# Mutations in a minibinder against DEHA2D00176p

The starting design is a 71-residue minibinder that cannot be placed with confidence on its target, DEHA2D00176p from the yeast family Debaryomycetaceae. All structures and binding effects here come from computation, not experiment.

Target sequence: MCFHIPEKKDYYGMFFNELVINEKIASSQFASNFPKLLVSGYWNGLADHPMHIFEYLGREIPEKKWDKKKVHTTIKSRLEELHSLGISHNDVRLENIHVSELGKISLIDFGLSDSSNNEKRKRLDFESLDFILEVHSSS

Starting design: VKRLELDDPDPDSIRDAVKQIKEFIVENFGEEVVKRVVIEKLLDGDEEIAKEFIKALEEEGFRIIIFLPKN

Backbone model:
């Protein structure tokens, strides 16, 4: 069964949601552990060009030769920090884990996140992280 | 975070917006950050306007890395 792309209004909701979540993170004690949102902008009244400008935090983790234990430990800590703010990420997947040239591992993309303090969604964040490690474990 | 609402997406307004973005980044983070930014483009938008915006950013010295939407 194919994945369906959400309607256009859902993408604008994700844009504004990401702004709101990023501002909550930025006002917290954990701000330095997450991507810094520098500019949020959109064009009024026409096929809108909503966009965010972030600091560059590196590339998607390469398919091979990535340190699974370090990734798991780091992202688990990031999720614990988010969860303590009432935020669940809701989209934990390898494409949303980046590594910088200096080896800093970052969790990105809060478009589907929420701040409802929902314990089931927090648990699913951890389950999604564990699933990534199971699927991408090649011997 | 600088919030920017942009009216009339024509070449002049696009270039003015890019100058405002650059001024904000230089003033608050330093000129070197201009060369290390990521632009998250949402799935919808006028391609010609997006191309003009990217062109204006490059003309101002931005080093642009664009993440594609996830599959």
């Amino acid at each position: 069964m194919c994945f369906h792309i959400p309607e256009k209004k859902d993408y604008y909701g994700m844009f504004f949601n990401e702004l709101v979540i990023n501002e909550k993170i930025a006002s917290s004690q954990f701000a330095s552990n997450f991507p810094k949102l520098l500019v949020s902008g959109y064009w009024n009244g026409l096929a809108d060009h909503p966009m965010h400008i972030f600091e560059y935090l590196g590339r998607e983790i390469p398919e091979k030769k990535w340190d699974k234990k370090k990734v798991h430990t780091t992202i688990k800590s990031r999720l614990e920090e988010l969860h303590s703010l009432g935020i669940s990420h809701n989209d934990v997947r390898l494409e949303n884990i980046h590594v910088s040239e200096l080896g800093k591992i970052s969790l990105i993309d809060f478009g589907l996140s929420d701040s409802s303090n929902n314990e089931k969604r927090k648990r699913l964040d951890f389950e999604s992280l564990d699933f990534i490690l199971e699927v991408h474990s090649s011997s | 975070v600088k919030r920017l609402e942009l009216d009339d997406p024509d070449p002049d307004s696009i270039r003015d917006a890019v100058k405002q973005i650059k001024e904000f980044i230089v003033e608050n983070f330093g000129e070197e950050v201009v060369k290390r930014v990521v632009i998250e483009k949402l799935l919808d938008g006028d391609e010609e306007i997006a191309k003009e915006f990217i062109k204006a950013l490059e003309e101002e010295g931005f080093r642009i890395i664009i993440f594609l939407p996830k599959n």

Each mutant is made from, and compared with, the best design so far, called the reference. The starting design is the first reference.

1. F67N replaces an aromatic residue in the binder's third strand with a small amide. Without a reliable pose, Phe67 has no assignable contacts. The mutant shows essentially unchanged predicted binding and is set aside. Its placement is also uncertain, so it reveals little about this position.

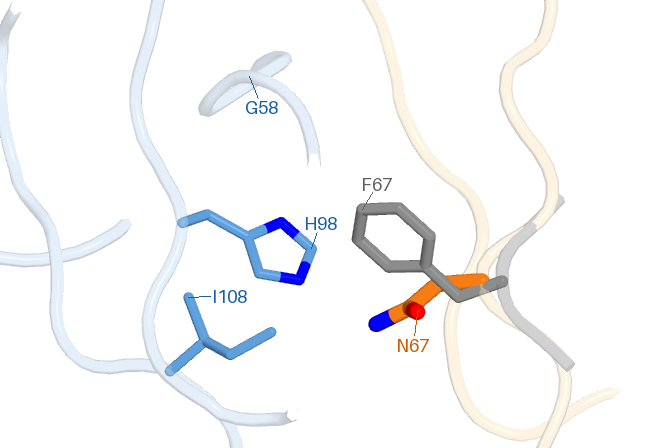
The F67N site, with the old side chain in gray, the new one in orange, and target Gly58, His98 and Ile108 in blue. Here and below, any dashes link polar atoms that lie close in one sampled model; only those that persist from model to model count as bonds in the text.

2. E40K reverses a charge in the binder's second strand, where the partners of Glu40 are likewise unknown. With E40K, predicted binding improves, and the mutant becomes the reference. The binder now takes a defined position: Lys40 forms salt bridges with target Glu18 and Asp109, lies against Phe54, and shares a backbone hydrogen bond with His52. A positive charge probably anchors the strand beside acidic residues that would repel glutamate.

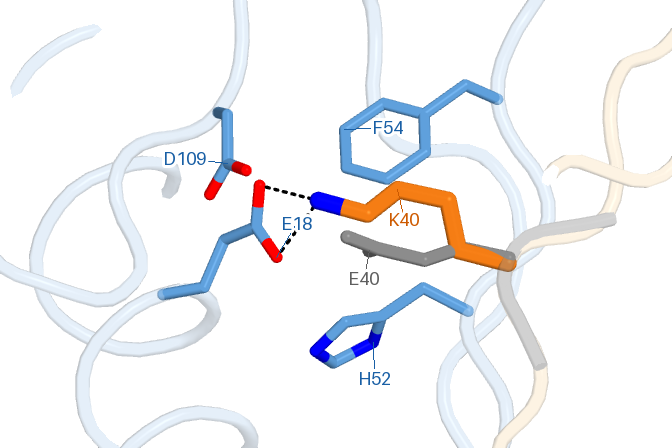
E40K with target Glu18, His52, Phe54 and Asp109.

3. D8P alters a binder loop in which Asp8 makes a backbone hydrogen bond with target Asn44. Computed binding strength is higher than for the reference, and D8P is carried forward. Pro8 rests against Asn44 without that bond. Binder Val1, Leu4 and Ala17 gain contact with target Ser40, Val39 and Trp43, respectively, while binder Asp7 loses its hydrogen bond to Asn44 and binder Ile21 leaves target Val39 and Ile53. Proline may stiffen the loop in a shape that seats the neighboring strand better.

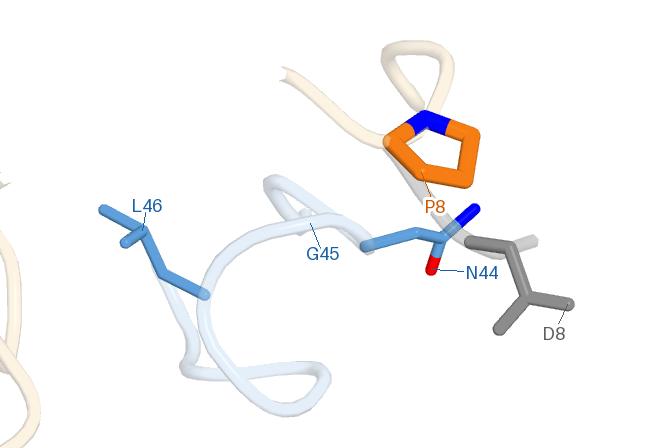
D8P with target Asn44, Gly45 and Leu46.

4. R3A, F29V and R36S are introduced together. In the binder, first-strand Arg3 forms a salt bridge with target Glu23, first-helix Phe29 touches target Leu38, and loop residue Arg36 pairs its backbone with that of target Tyr56. The predicted outcome is a large loss of affinity, and the reference stands. The mutant can no longer be positioned reliably. Losing the salt bridge and some hydrophobic bulk could both contribute, but no single mutation can be blamed.

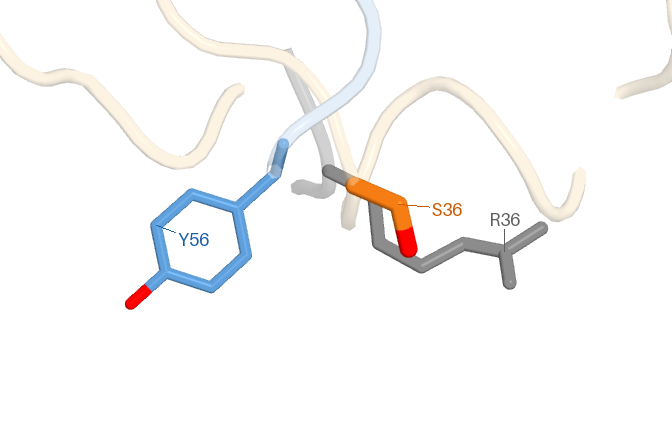
R36S with target Tyr56.

5. K41A and D44I remove charges from the binder's second strand and the following loop. Lys41 lies against target Trp43 and Met51 and hydrogen-bonds to the backbone of His49, a residue that binder Asp44 also touches and bonds to. Grafting the pair onto the reference improves its modelled grip, and both are kept. Ala41 retains contact with Met51, and Ile44 with His49. Nearby contacts shift: binder Arg3 reaches target Leu19, binder Leu6 meets Met51, and binder Pro11 bonds to the backbone of target Leu46, while some contacts with target Asn44 lapse. Nonpolar side chains may suit this largely hydrophobic patch, although the effects of the two mutations cannot be separated.

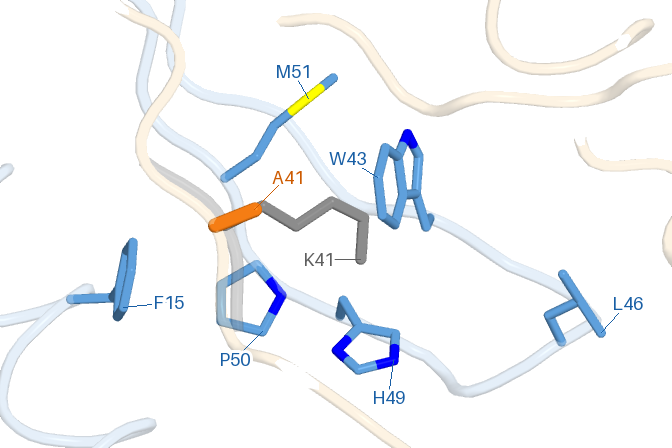
K41A with target Phe15, Trp43, His49, Pro50 and Met51.

6. L43I moves a side-chain branch in the binder's second strand, where Leu43 only grazes target His49. The mutant's predicted affinity appears lower than that of the reference, so leucine stays. Ile43 makes the same marginal contact, which leaves the loss unexplained.

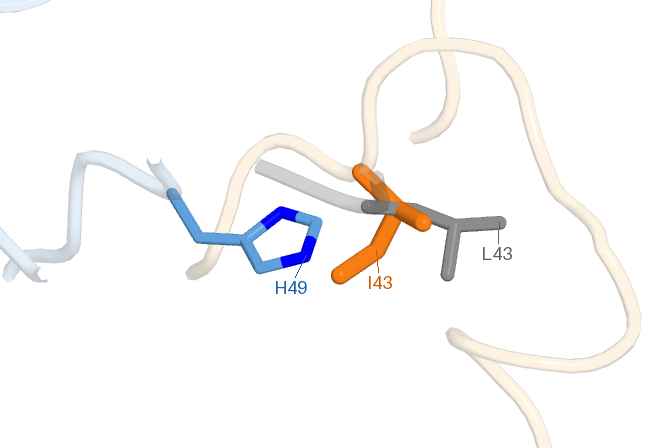
L43I with target His49.

7. V1P, A17S and I64N change the binder's N-terminus, first helix and third strand. Val1 touches target Leu37, Val39 and Ser40, Ala17 has no persistent partner in the current reference, and Ile64 lies on target Tyr56. The mutant shows improved predicted binding and becomes the reference. Pro1 meets target Glu23, Leu37 and Val39, Ser17 brushes target Trp43, and Asn64 stays on Tyr56. Among other shifts, binder Pro9 reaches Trp43 and binder Leu6 regains a backbone bond with target Asn44, while the recent contacts with target Leu19 and Leu46 disappear. The gain may reflect better overall seating and cannot be assigned to one mutation.

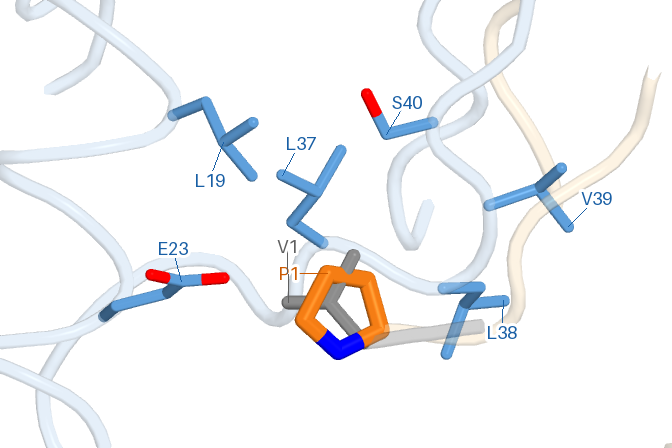
V1P with target Leu19, Glu23 and Leu37 through Ser40.

8. V37I and V38S alter neighbors in the binder's second strand. Val37 contacts target Ile53, while Val38 pairs with the backbone of target Phe54 and leans on Tyr56. With these mutations, predicted binding suffers greatly, and neither is kept. Ile37 touches both Ile53 and Phe54, and Ser38 keeps the backbone bond but loses Tyr56. Serine's poorer packing and weaker preference for strands offer a plausible cause, though crowding by Ile37 is also possible.

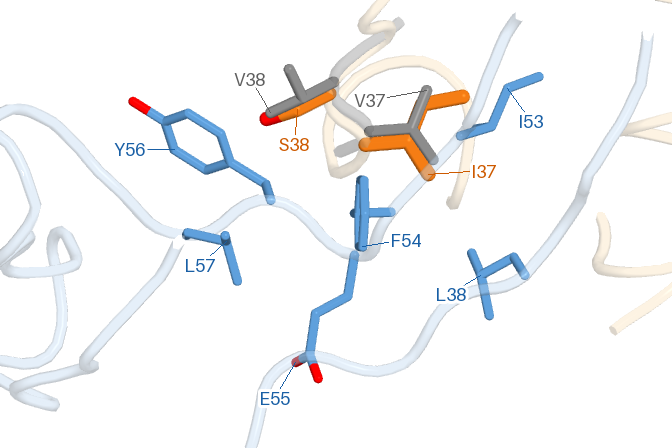
V37I and V38S with target Leu38 and Ile53 through Leu57.

9. P11E places an acid in a binder loop where Pro11 has no lasting contact with the target. Computed binding strength seems level with the reference, which is retained. Glu11 also finds no steady partner, probably because it lies outside the interface.

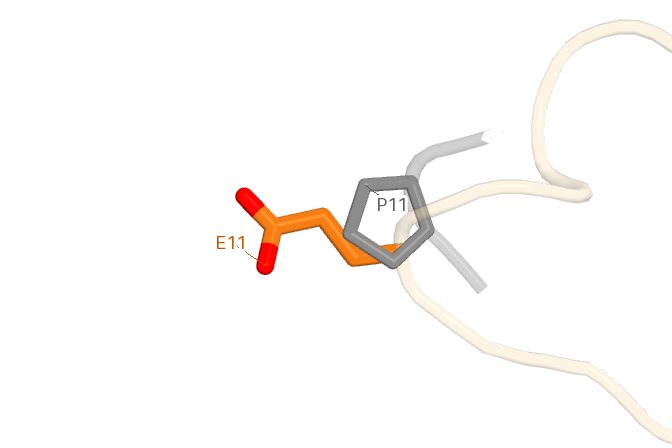
P11E, with no target residue near enough to be drawn.

10. F53Y adds a hydroxyl in the binder's second helix, and N64Q lengthens an amide in its third strand. Phe53 touches target Trp43, and Asn64 touches target Tyr56. The predicted outcome is no appreciable change in affinity, and neither mutation is adopted. Tyr53 hydrogen-bonds to Trp43, and Gln64 remains against Tyr56. These may be roughly even exchanges, or the mutations may offset each other.

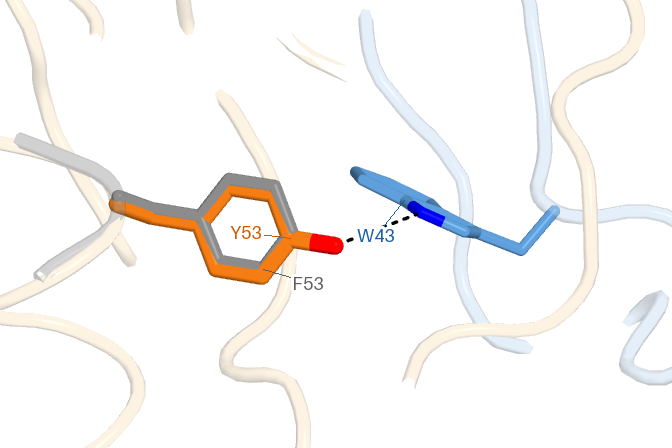
F53Y with target Trp43.

11. R36V changes the binder loop residue whose backbone pairs with that of target Tyr56. Grafting it onto the reference loosens the modelled grip, so Arg36 stays. Val36 preserves the backbone bond, and the contacts do not account for the loss. Arginine's charge or its influence on loop shape may matter.

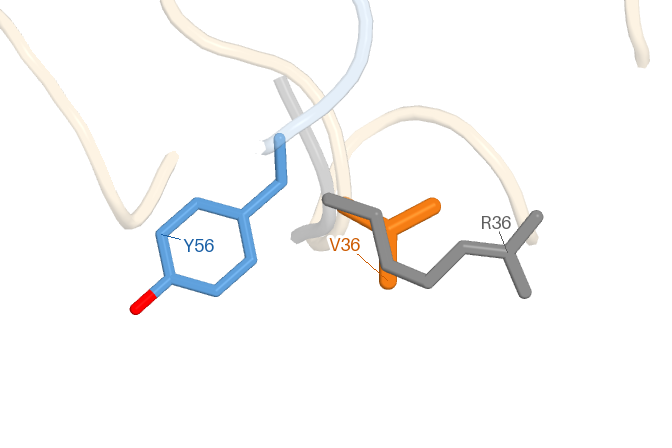
R36V with target Tyr56.

12. L43I is tried again, now in a reference carrying V1P, A17S and I64N. Binder Leu43 still only skims target His49. This time the predicted affinity appears about the same, and the reference is unchanged. Ile43 is equally peripheral, and isoleucine offers no advantage in either background.

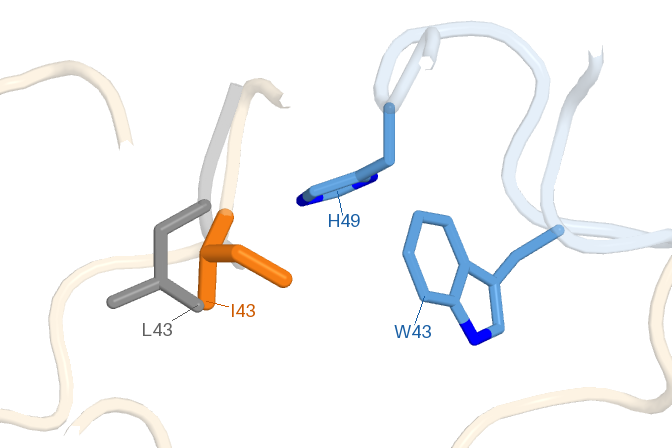
L43I with target Trp43 and His49.

13. P9L replaces a binder loop proline that rests on target Trp43. The mutant shows improved predicted binding and is adopted as the reference. Leu9 keeps the contact, binder Ser17 now hydrogen-bonds to Trp43, and binder Glu5 settles against target Asn44. The longer hydrophobic side chain may fit the indole ring better, or a freer backbone may let nearby residues adjust.

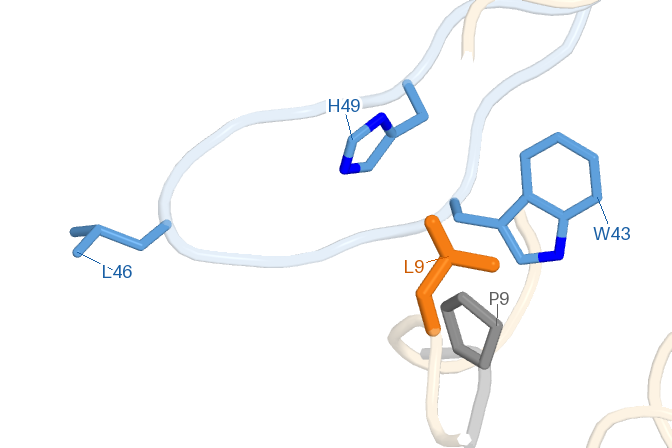
P9L with target Trp43, Leu46 and His49.

14. F29L trims a residue in the binder's first helix that contacts target Leu38 and Val39. Here, predicted binding is essentially unaffected, and Phe29 is retained. Leu29 touches Leu38 but not Val39, which suggests that a somewhat smaller hydrophobic group is sufficient.

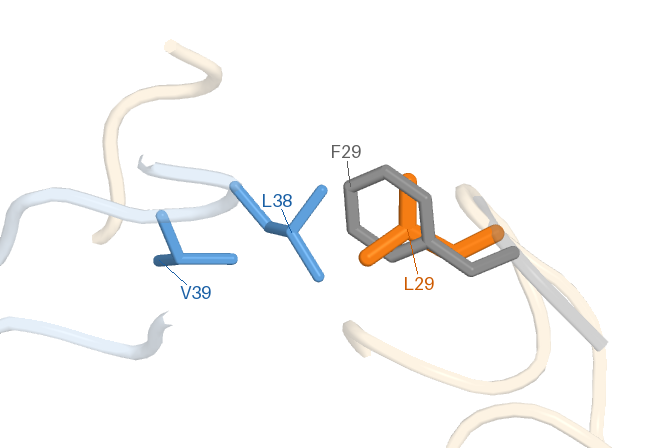
F29L with target Leu38 and Val39.

15. R36W, V38L and L68R span a loop and two strands of the binder. Arg36 and Val38 pair with the backbones of target Tyr56 and Phe54, respectively, and Val38 also touches Tyr56. Third-strand Leu68 lies against target Tyr11 and Phe15. Computed binding strength is far lower than for the reference, and all three are dropped. The backbone bonds survive and Trp36 contacts target Tyr56 and Glu101, but Leu38 loses Tyr56. Arg68 keeps Tyr11 and trades Phe15 for a salt bridge with target Asp109, while binder Glu5 loses its hold on target Tyr42 and Asn44. The lost contacts probably outweigh the new ones, though each mutation's share is unknown.

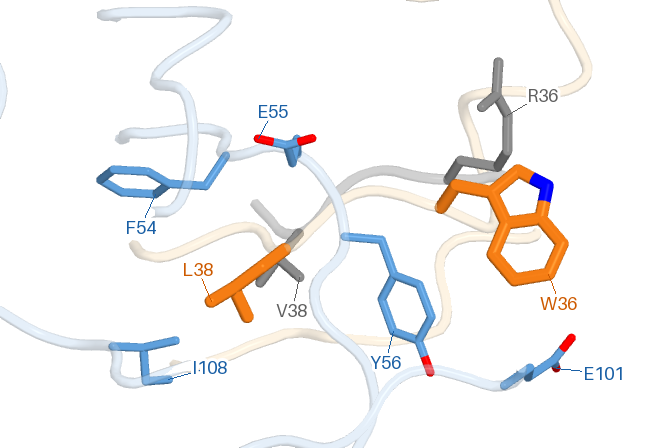
R36W and V38L with target Phe54, Glu55, Tyr56, Glu101 and Ile108.

16. I25G removes a side chain in the binder's first helix that lies against target Ile53. The predicted outcome is a large loss of affinity, so Ile25 stays. Gly25 makes no stable contact with the target, and binder Ser17 and Ala41 both lose their interactions with target Trp43. Glycine likely leaves a hydrophobic gap and weakens the helix, which could explain the more distant changes.

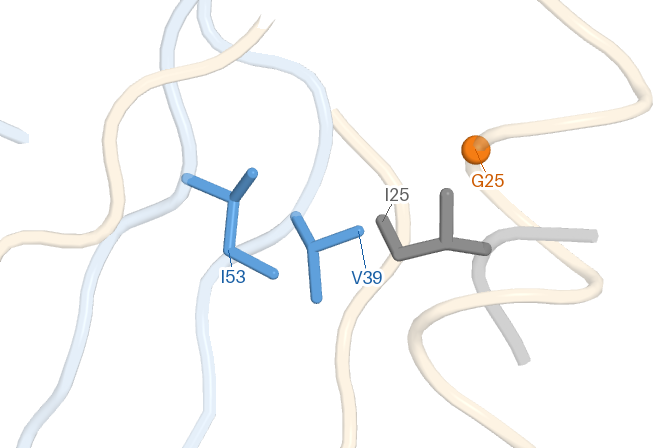
I25G with target Val39 and Ile53.

17. L4A shortens a side chain in the binder's first strand, and L9R puts a charge in the following loop. Leu4 touches target Val39 and pairs with the backbones of Ser40 and Tyr42, while Leu9 rests on target Trp43. Grafting both onto the reference greatly loosens its modelled grip, and neither is kept. Ala4 retains only the Ser40 bond, Arg9 has no steady partner, and binder Pro1 and Glu5 also lose contacts. Losing hydrophobic support may unseat the first strand, but either mutation could be responsible.

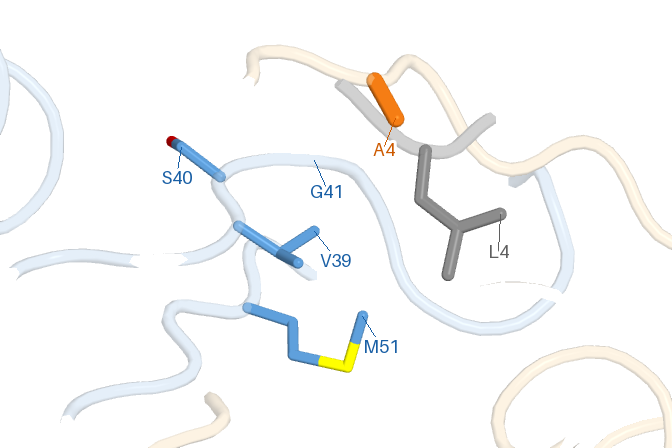
L4A with target Val39, Ser40, Gly41 and Met51.

The best design overall is mutant 13, which carries V1P, D8P, P9L, A17S, E40K, K41A, D44I and I64N. It is predicted to bind far better than the starting design, and its interface is modelled with confidence.

Final design: PKRLELDPLDPDSIRDSVKQIKEFIVENFGEEVVKRVVIKALLIGDEEIAKEFIKALEEEGFRNIIFLPKN

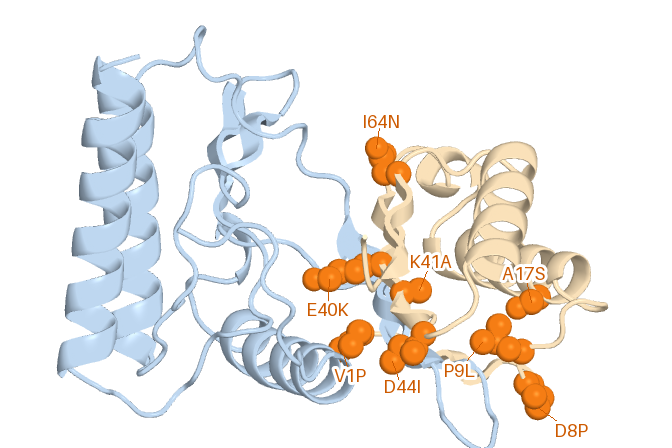
The final complex, with the target in pale blue, the binder in pale orange, and side chains that differ from the start as orange spheres.

The predictions favor a binder that pairs its strands with those of the target. Binder residues 2, 4 and 6 make backbone hydrogen bonds along target Leu38 to Asn44, and binder residues 36, 38, 40 and 42 do so along target Pro50 to Tyr56. A positive side chain at binder position 40, facing target Glu18 and Asp109, is favored, since lysine there is enough to establish a pose.

Hydrophobic side chains support this pairing. Single mutations favor binder Ile25 against target Ile53 and binder Leu9 against target Trp43, while position 29 accepts phenylalanine or leucine. Combined mutations give less direct support for binder Leu4 on target Val39, Val38 on target Tyr56, a small Ala41 by target Trp43 and Met51, and Leu68 on target Tyr11 and Phe15. Binder Leu42 occupies that same aromatic patch, although no mutant tests it.

The predictions argue against an acid at binder position 40, glycine at 25 and valine in place of Arg36. More tentatively, they disfavor shrinking Leu4, replacing Val38, or putting arginine at 9 or 68. An added hydrogen bond or salt bridge brings no predicted gain in the mutants where it replaces packing on the target's aromatic rings.